Minibinder edits against a FeoA family protein

The target is a FeoA family protein from Aeriscardovia aeriphila.

Target sequence: MFYDVTMKQIQLSDCRRGMRARIQACNLNEEQAIRIGEMGLRPGDTVEILLSSHLFGQVIAHGSERLAIDRKTARSIVVNVLSPTLKTL

Starting binder sequence: NELEEKLEELLEKFEEISEKREEFRKYSKEFVRELLEEFARIARKNAEARSIVAVFILLLKDFLKKEEPSDEEIEDAFDLIRQMGEILAEILRQ

Predicted starting complex, target first:
């Protein structure tokens, strides 16, 4: 009850700056899995959205790496939102 | 910190120029390109900063290729520049 974890499932392209999200495994087709793999991402990985643009895509943190993900690719990646992260700046 | 101060000055100049959007609109790609180059110069000696500026450039690659970006694309690119400046400042503060 106190730990009301949001299991909201959305496209990565709809995530906003400061959110943390987990890449979904169960909704990926083979083409999507290949695209994620080419970027060094795997289903189940947790990422943080560092920058977000409706038109140009996102920059995400994946461990110590930072990746630019264009809009088309971000729309094809489904994630679970784990928690919003508020930036103090 | 000297590099953070240079970044703040750059962002102040960016805001002044962006307020003149009628004059600026047709040169928006050149302005964004030059600003990313300045970010790269400011970040040159900090490995983390260099890495994220390279990622910023990749994100805006398609914008920089457009022959005639729309007003919405220009506004979104400027918003990204603000976000990029904030992240770069955080890295340089360390």
């Amino acid at each position: 009850m106190f730990y009301d974890v949001t299991m909201k499932q959305i496209q990565l392209s709809d995530c906003r700056r400061g959110m943390r999200a987990r890449i979904q495994a169960c909704n990926l087709n083979e083409e999507q899995a290949i695209r994620i793999g080419e970027m060094g991402l795997r289903p189940g990985d947790t990422v943080e959205i560092l920058l977000s643009s409706h038109l140009f895509g996102q920059v995400i943190a994946h461990g110590s790496e930072r990746l630019a993900i264009d809009r088309k690719t971000a729309r094809s990646i489904v994630v679970n939102v784990l928690s919003p992260t508020l930036k103090t700046l | 910190n000297e590099l953070e101060e240079k970044l703040e000055e750059l962002l102040e100049k960016f805001e002044e120029i962006s307020e003149k959007r009628e004059e600026f609109r047709k040169y928006s790609k050149e302005f964004v390109r030059e600003l990313l180059e300045e970010f790269a110069r400011i970040a040159r000696k900090n490995a983390e900063a260099r890495s994220i500026v390279a990622v910023f450039i990749l994100l805006l690659k398609d914008f920089l290729k457009k022959e005639e970006p729309s007003d919405e694309e220009i506004e979104d690119a400027f918003d990204l520049i603000r976000q990029m400046g904030e992240i770069l400042a955080e890295i340089l503060r360390q």

All structures and outcomes here are computer predictions, and none has been confirmed by experiment.

The first design is p.Leu80Tyr/p.Glu90Asp, both in binder helix 4. Leu80 rests against target Ser53 and Phe56, while Glu90 only grazes target Arg17 and Leu89. It ranks far below the starting binder, which remains the incumbent. No reliable complex emerges; tyrosine may be too bulky for the space leucine fills.

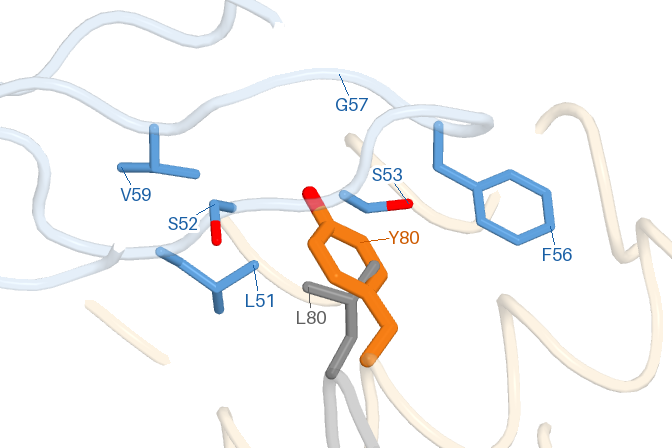
The p.Leu80Tyr edit near target Ser53 and Phe56, with the old side chain gray, the new one orange and target residues blue. Here and below, any dashes link polar atoms that lie close in one sampled model; only those that persist from model to model count as bonds in the text.

In p.Leu59Gln/p.Asp76Gln, helix 3 loses a leucine lying across target Gly57, Gln58 and Val59, and helix 4 an aspartate that hydrogen-bonds to target Ser53 and the Leu55 backbone. The pair is predicted to impair binding severely. Its placement is uncertain, plausibly because a polar amide suits the leucine's hydrophobic site poorly, though either edit could be responsible.

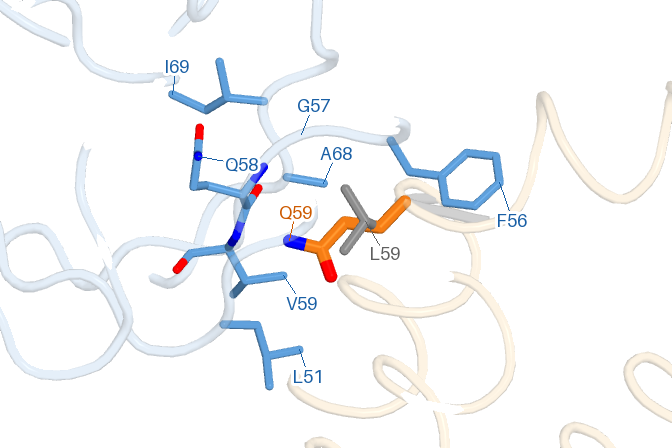
The p.Leu59Gln edit, overlaid on the earlier pose, beside target Gly57, Gln58 and Val59.

Next comes p.Ser51Lys/p.Ile87Arg. Ser51, in helix 3, has no consistent target contact, and Ile87, in helix 4, touches target Leu50 and Leu51. This design ranks higher and becomes the incumbent. Lys51 hydrogen-bonds to the target's Ser64 backbone and lies along Arg66, while Arg87 keeps the Leu50 contact. Lysine's extra reach may outweigh the contacts lost, but the edits' contributions cannot be separated.

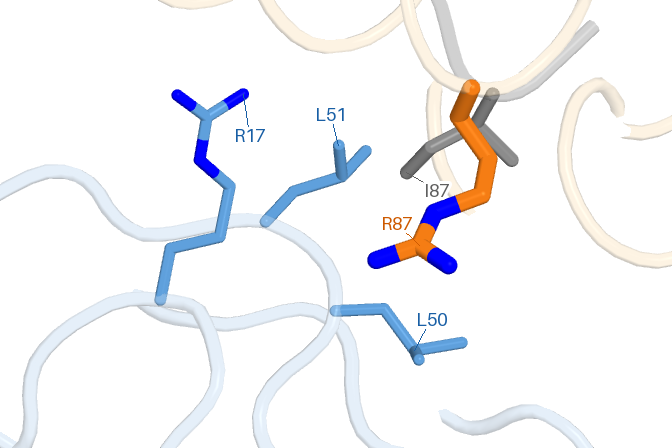
The p.Ile87Arg edit with target Arg17, Leu50 and Leu51.

The design p.Asp79Glu/p.Gln83Glu alters helix 4, where Asp79 skims target Ser52 and Gln83 meets target Arg17 and Leu51 and hydrogen-bonds to the Ser52 backbone. It ranks much worse and is dropped. The binding mode is unresolved, perhaps because glutamate lacks glutamine's hydrogen-bond donor and puts charge beside a leucine.

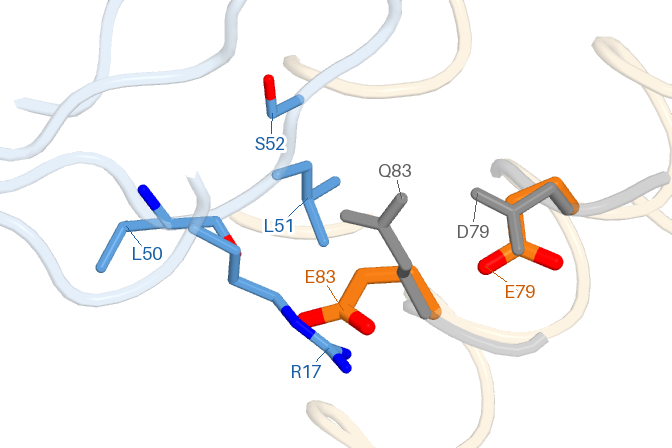
The p.Asp79Glu/p.Gln83Glu edits, overlaid on the earlier pose, near target Arg17, Leu51 and Ser52.

With p.Val55Ala/p.Asp76Glu, the residues replaced are a helix 3 valine against target Val59, Arg66, Leu67 and Ala68, and the aspartate at the target's Ser53–Phe56 loop. The modelled interaction gets stronger, making this the incumbent. Ala55 retains target Val59 and Ala68, Glu76 hydrogen-bonds to target Ser53 and His54, and binder Glu72 also reaches His54. A closer fit of helix 3, better reach to the loop, or both could explain the gain.

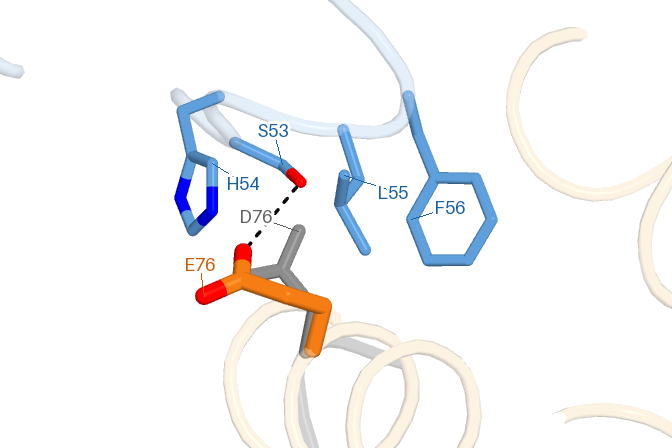
The p.Asp76Glu edit beside target Ser53, His54, Leu55 and Phe56.

The same positions change in p.Ala55Ile/p.Glu76Asp, starting from those alanine contacts and glutamate hydrogen bonds. The design ranks far lower, with no dependable docking. Since earlier incumbents carried Asp76, the likelier cause is isoleucine crowding the target's strands.

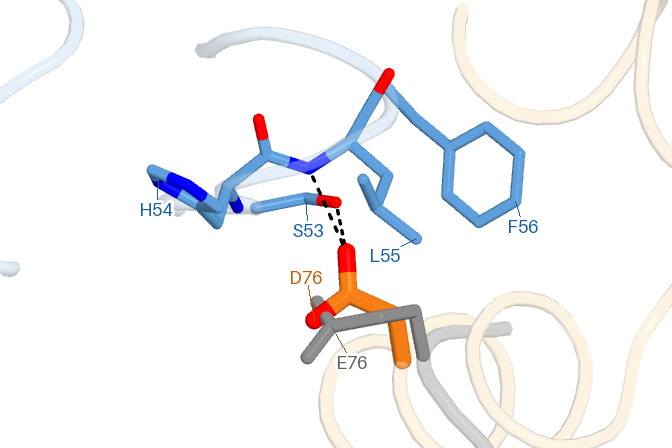
The p.Glu76Asp edit at the target's Ser53–Phe56 loop.

In p.Val32Ile/p.Leu58Ile, Val32 of helix 2 has no lasting target contact, and Leu58 of helix 3 touches target Ala68. The ranking is essentially unchanged, and the incumbent stays. Ile58 still meets Ala68 and Ile32 gains no partner, as might be expected of conservative swaps.

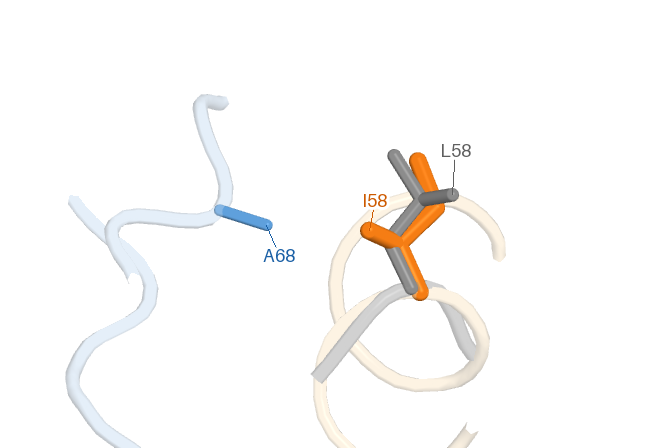
The p.Leu58Ile edit next to target Ala68.

The design p.Phe63Tyr/p.Glu76Asp changes a helix 3 ring touching target Phe56 and shortens the acid bonded to target Ser53 and His54. It ranks level with the incumbent and is not kept. Tyr63 preserves the ring contact, and Asp76 bonds to Ser53 and the loop backbone, so either acid appears to serve.

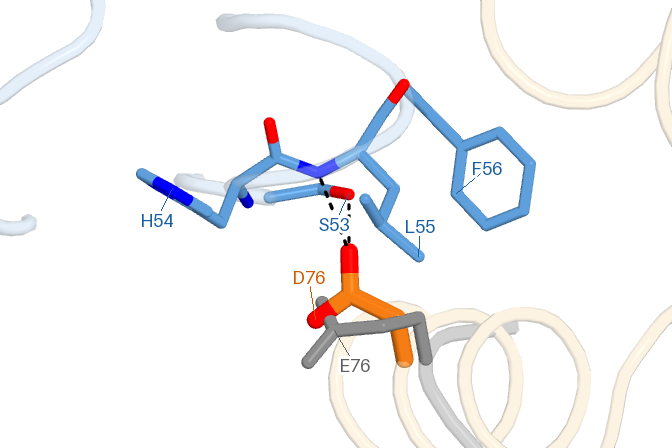
The p.Glu76Asp edit with target Ser53, His54 and Leu55.

Two acids go in p.Glu48Ala/p.Glu76Ala: Glu48 of helix 3, salt-bridged to target Arg66, and Glu76, hydrogen-bonded to the target loop. Predicted binding is about the same, so the incumbent holds. Ala48 loses touch with the target, while Ala76 still contacts target Leu55 and Phe56. Those polar links seem dispensable, perhaps because water competes for them.

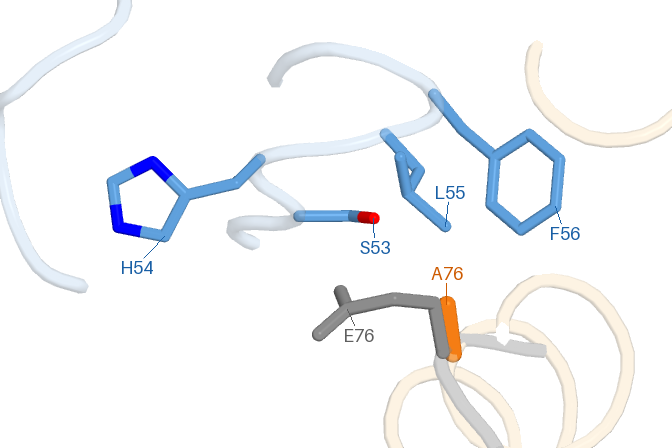
The p.Glu76Ala edit near target Leu55 and Phe56.

In p.Phe63Tyr/p.Glu76Lys, the ring against target Phe56 gains a hydroxyl and the loop-binding glutamate reverses charge. The pair is expected to hurt greatly, and the binder finds no convincing position. Tyr63 was tolerated earlier, which points to the long, positive lysine suiting this loop poorly.

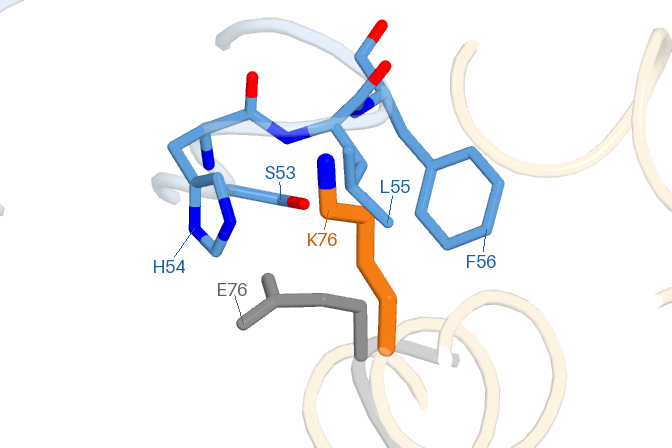
The p.Glu76Lys edit, overlaid on the earlier pose, at the target's Ser53–Phe56 loop.

The edits p.Ile52Val/p.Arg87Glu replace a helix 3 isoleucine touching target Leu50 and Arg66, and an arginine that now rests on Leu50 and hydrogen-bonds to its backbone. The design ranks about equally, leaving the incumbent in place. Val52 keeps only Arg66, while Glu87 retains Leu50 and forms a salt bridge with target Arg17, which may offset the losses.

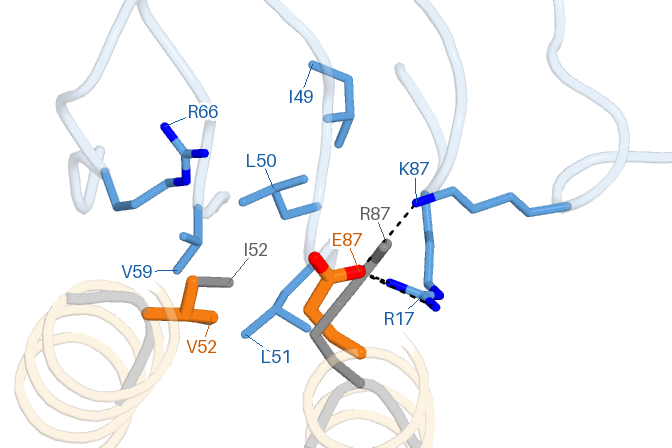
The p.Ile52Val/p.Arg87Glu edits among target Arg17, Leu50 and Arg66.

In p.Lys51Tyr/p.Ala77Arg, Lys51 starts out bonded to the target's Ser64 backbone, and Ala77 of helix 4 sits against target Phe56. The modelled interaction gets much weaker. Tyr51 touches target Arg66 without the hydrogen bond, Arg77 still meets Phe56, and binder Ala55 loses target Ala68. These modest shifts do not explain so large a drop, though added bulk might.

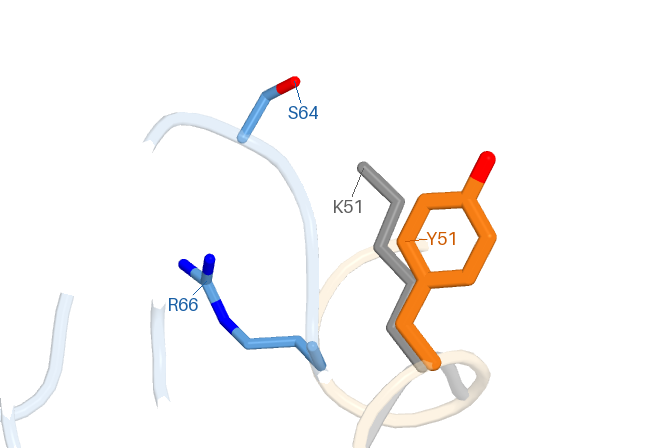
The p.Lys51Tyr edit with target Ser64 and Arg66.

The design p.Lys51Met/p.Glu76Pro replaces the side chains bonded to target Ser64 and to target Ser53 and His54. It ranks alongside the incumbent and is not adopted. Met51 lies along target Arg66 and Pro76 against target Leu55 and Phe56. Nonpolar contact apparently suffices, so losing the Ser64 bond is unlikely to account for the previous result alone.

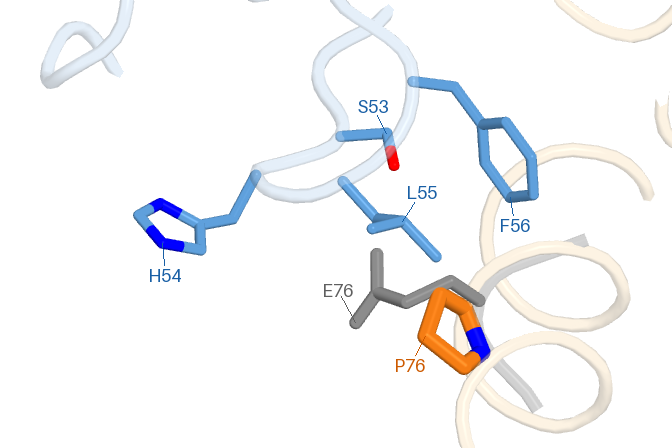
The p.Glu76Pro edit beside target Leu55 and Phe56.

With p.Ile52Glu/p.Glu73Asp, the old residues are the isoleucine against target Leu50 and Arg66, and a helix 4 glutamate brushing target Leu55 and Phe56. The ranking hardly moves, and the incumbent remains. Asp73 stays marginal. Glu52 keeps both contacts and adds a salt bridge to Arg66, possibly cancelled as binder Arg87 leaves Leu50 and nears that same positive charge.

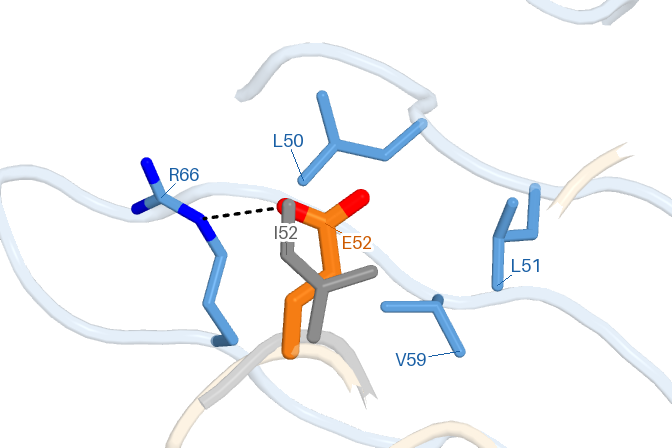
The p.Ile52Glu edit near target Leu50 and Arg66.

In p.Phe56Tyr/p.Glu76Lys, binder Phe56 of helix 3 contacts target Leu51, and Glu76 holds the target loop. The design ranks far worse, without a trustworthy bound arrangement. Lys76 is again the suspect, leaving the tyrosine's own effect unknown.

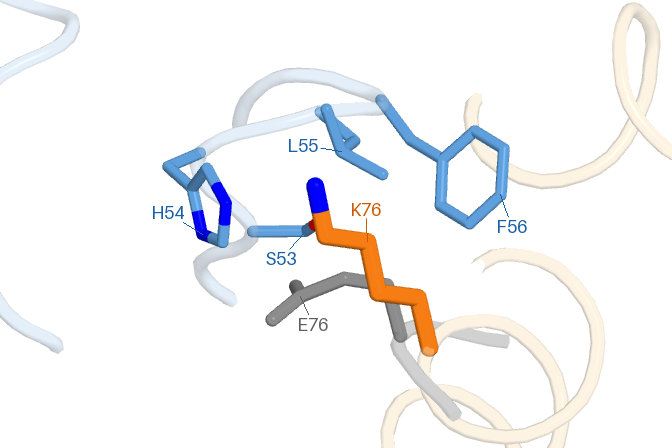
The p.Glu76Lys edit, overlaid on the earlier pose, near target Ser53 and His54.

The design p.Leu64Val/p.Arg87Glu changes a helix 3 leucine with no regular target partner and the arginine on target Leu50. It is expected neither to help nor to hurt, and is set aside. Val64 gains no partner, and Glu87 trades Leu50 for a salt bridge with target Arg17, seemingly an even exchange.

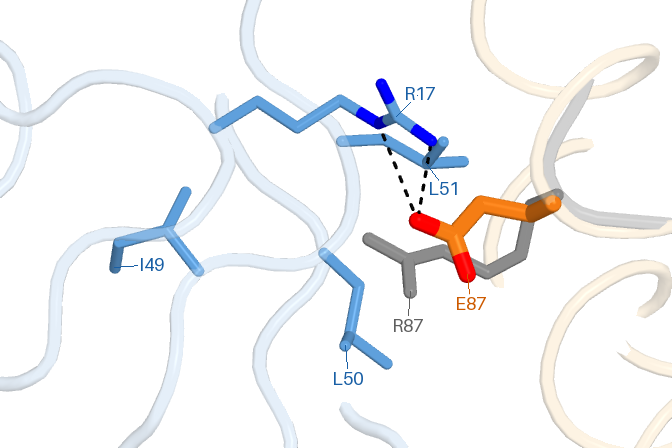
The p.Arg87Glu edit with target Arg17 and Leu50.

In p.Phe63Leu/p.Glu73Gln, Phe63 leans on target Phe56, while Glu73 lightly touches it and target Leu55. The result is a near tie, so the incumbent stands. Leu63 keeps the contact and Gln73 settles against both target residues, suggesting that binder position 63 needs no aromatic ring.

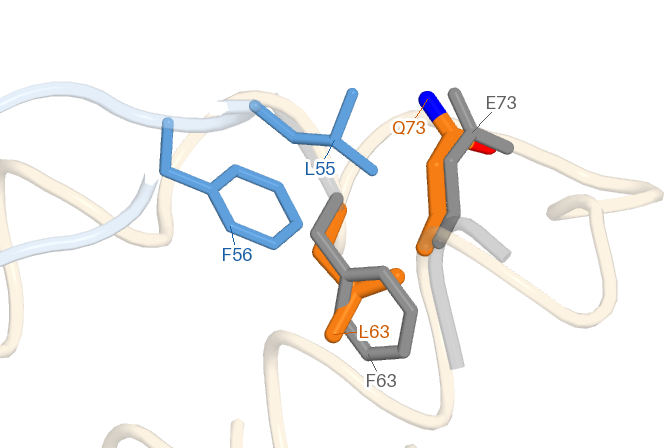
The p.Phe63Leu/p.Glu73Gln edits beside target Leu55 and Phe56.

The pair p.Glu76Asp/p.Arg87Glu alters the hydrogen-bond partners of the target loop and of the target's Leu50 backbone. The modelled interaction is about as strong, and neither edit is kept. Asp76 bonds to target Ser53 and the Leu55 backbone, and Glu87 pairs with target Arg17 and Lys87. The new bonds probably just replace the old.

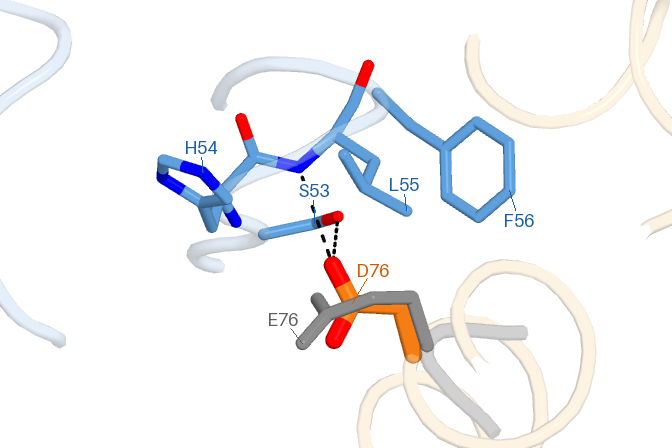
The p.Glu76Asp edit near target Ser53 and Leu55.

In p.Leu58Met/p.Glu76Asn, Leu58 touches target Ala68 and Glu76 bonds to target Ser53 and His54. This design ranks much like the incumbent and does not replace it. Met58 only grazes Ala68, while Asn76 keeps the Ser53 bond, further suggesting that the loop requires no negative charge.

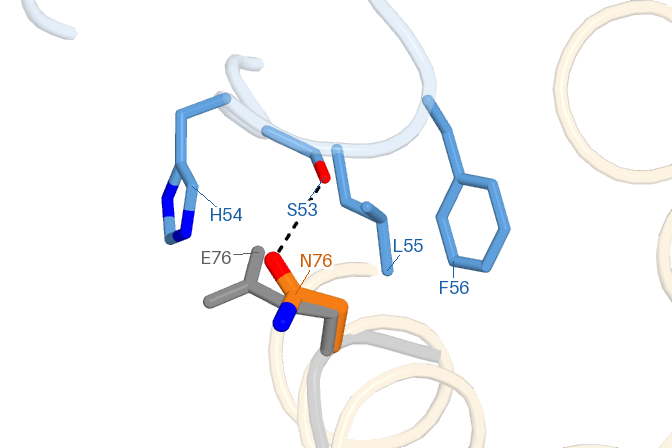
The p.Glu76Asn edit with target Ser53, Leu55 and Phe56.

The best design overall is the incumbent, p.Ser51Lys/p.Val55Ala/p.Asp76Glu/p.Ile87Arg. It ranks far above the starting binder and has a confidently predicted interface.

Final binder sequence: NELEEKLEELLEKFEEISEKREEFRKYSKEFVRELLEEFARIARKNAEARKIVAAFILLLKDFLKKEEPSDEEIEEAFDLIRQMGERLAEILRQ

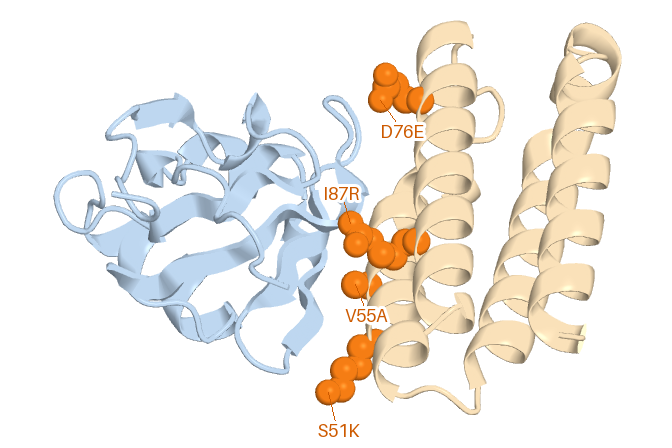
The whole final complex, with the target pale blue, the binder pale orange and side chains that differ from the start as orange spheres.

The predictions favor a snug, largely hydrophobic face on binder helices 3 and 4. Binder Ala55 and Leu59 cover target Val59 and Ala68, binder Phe56 and Met84 meet target Leu51, and binder Leu80 and a ring or leucine at 63 flank target Phe56. Binder Gln83 supplies a neutral hydrogen bond to the target's Ser52 backbone. The surrounding binder positions are more permissive: 51 takes lysine or methionine along target Arg66, 87 takes arginine or glutamate, and 76 takes either acid, asparagine, alanine or proline. Extra salt bridges bring no clear predicted gain.

The clearest binder edits to avoid are lysine at 76 and isoleucine at 55. Glutamine at 59, tyrosine at 51 or 80, arginine at 77 and glutamate at 83 also appear in designs that rank far lower, although each shares the blame with a second edit.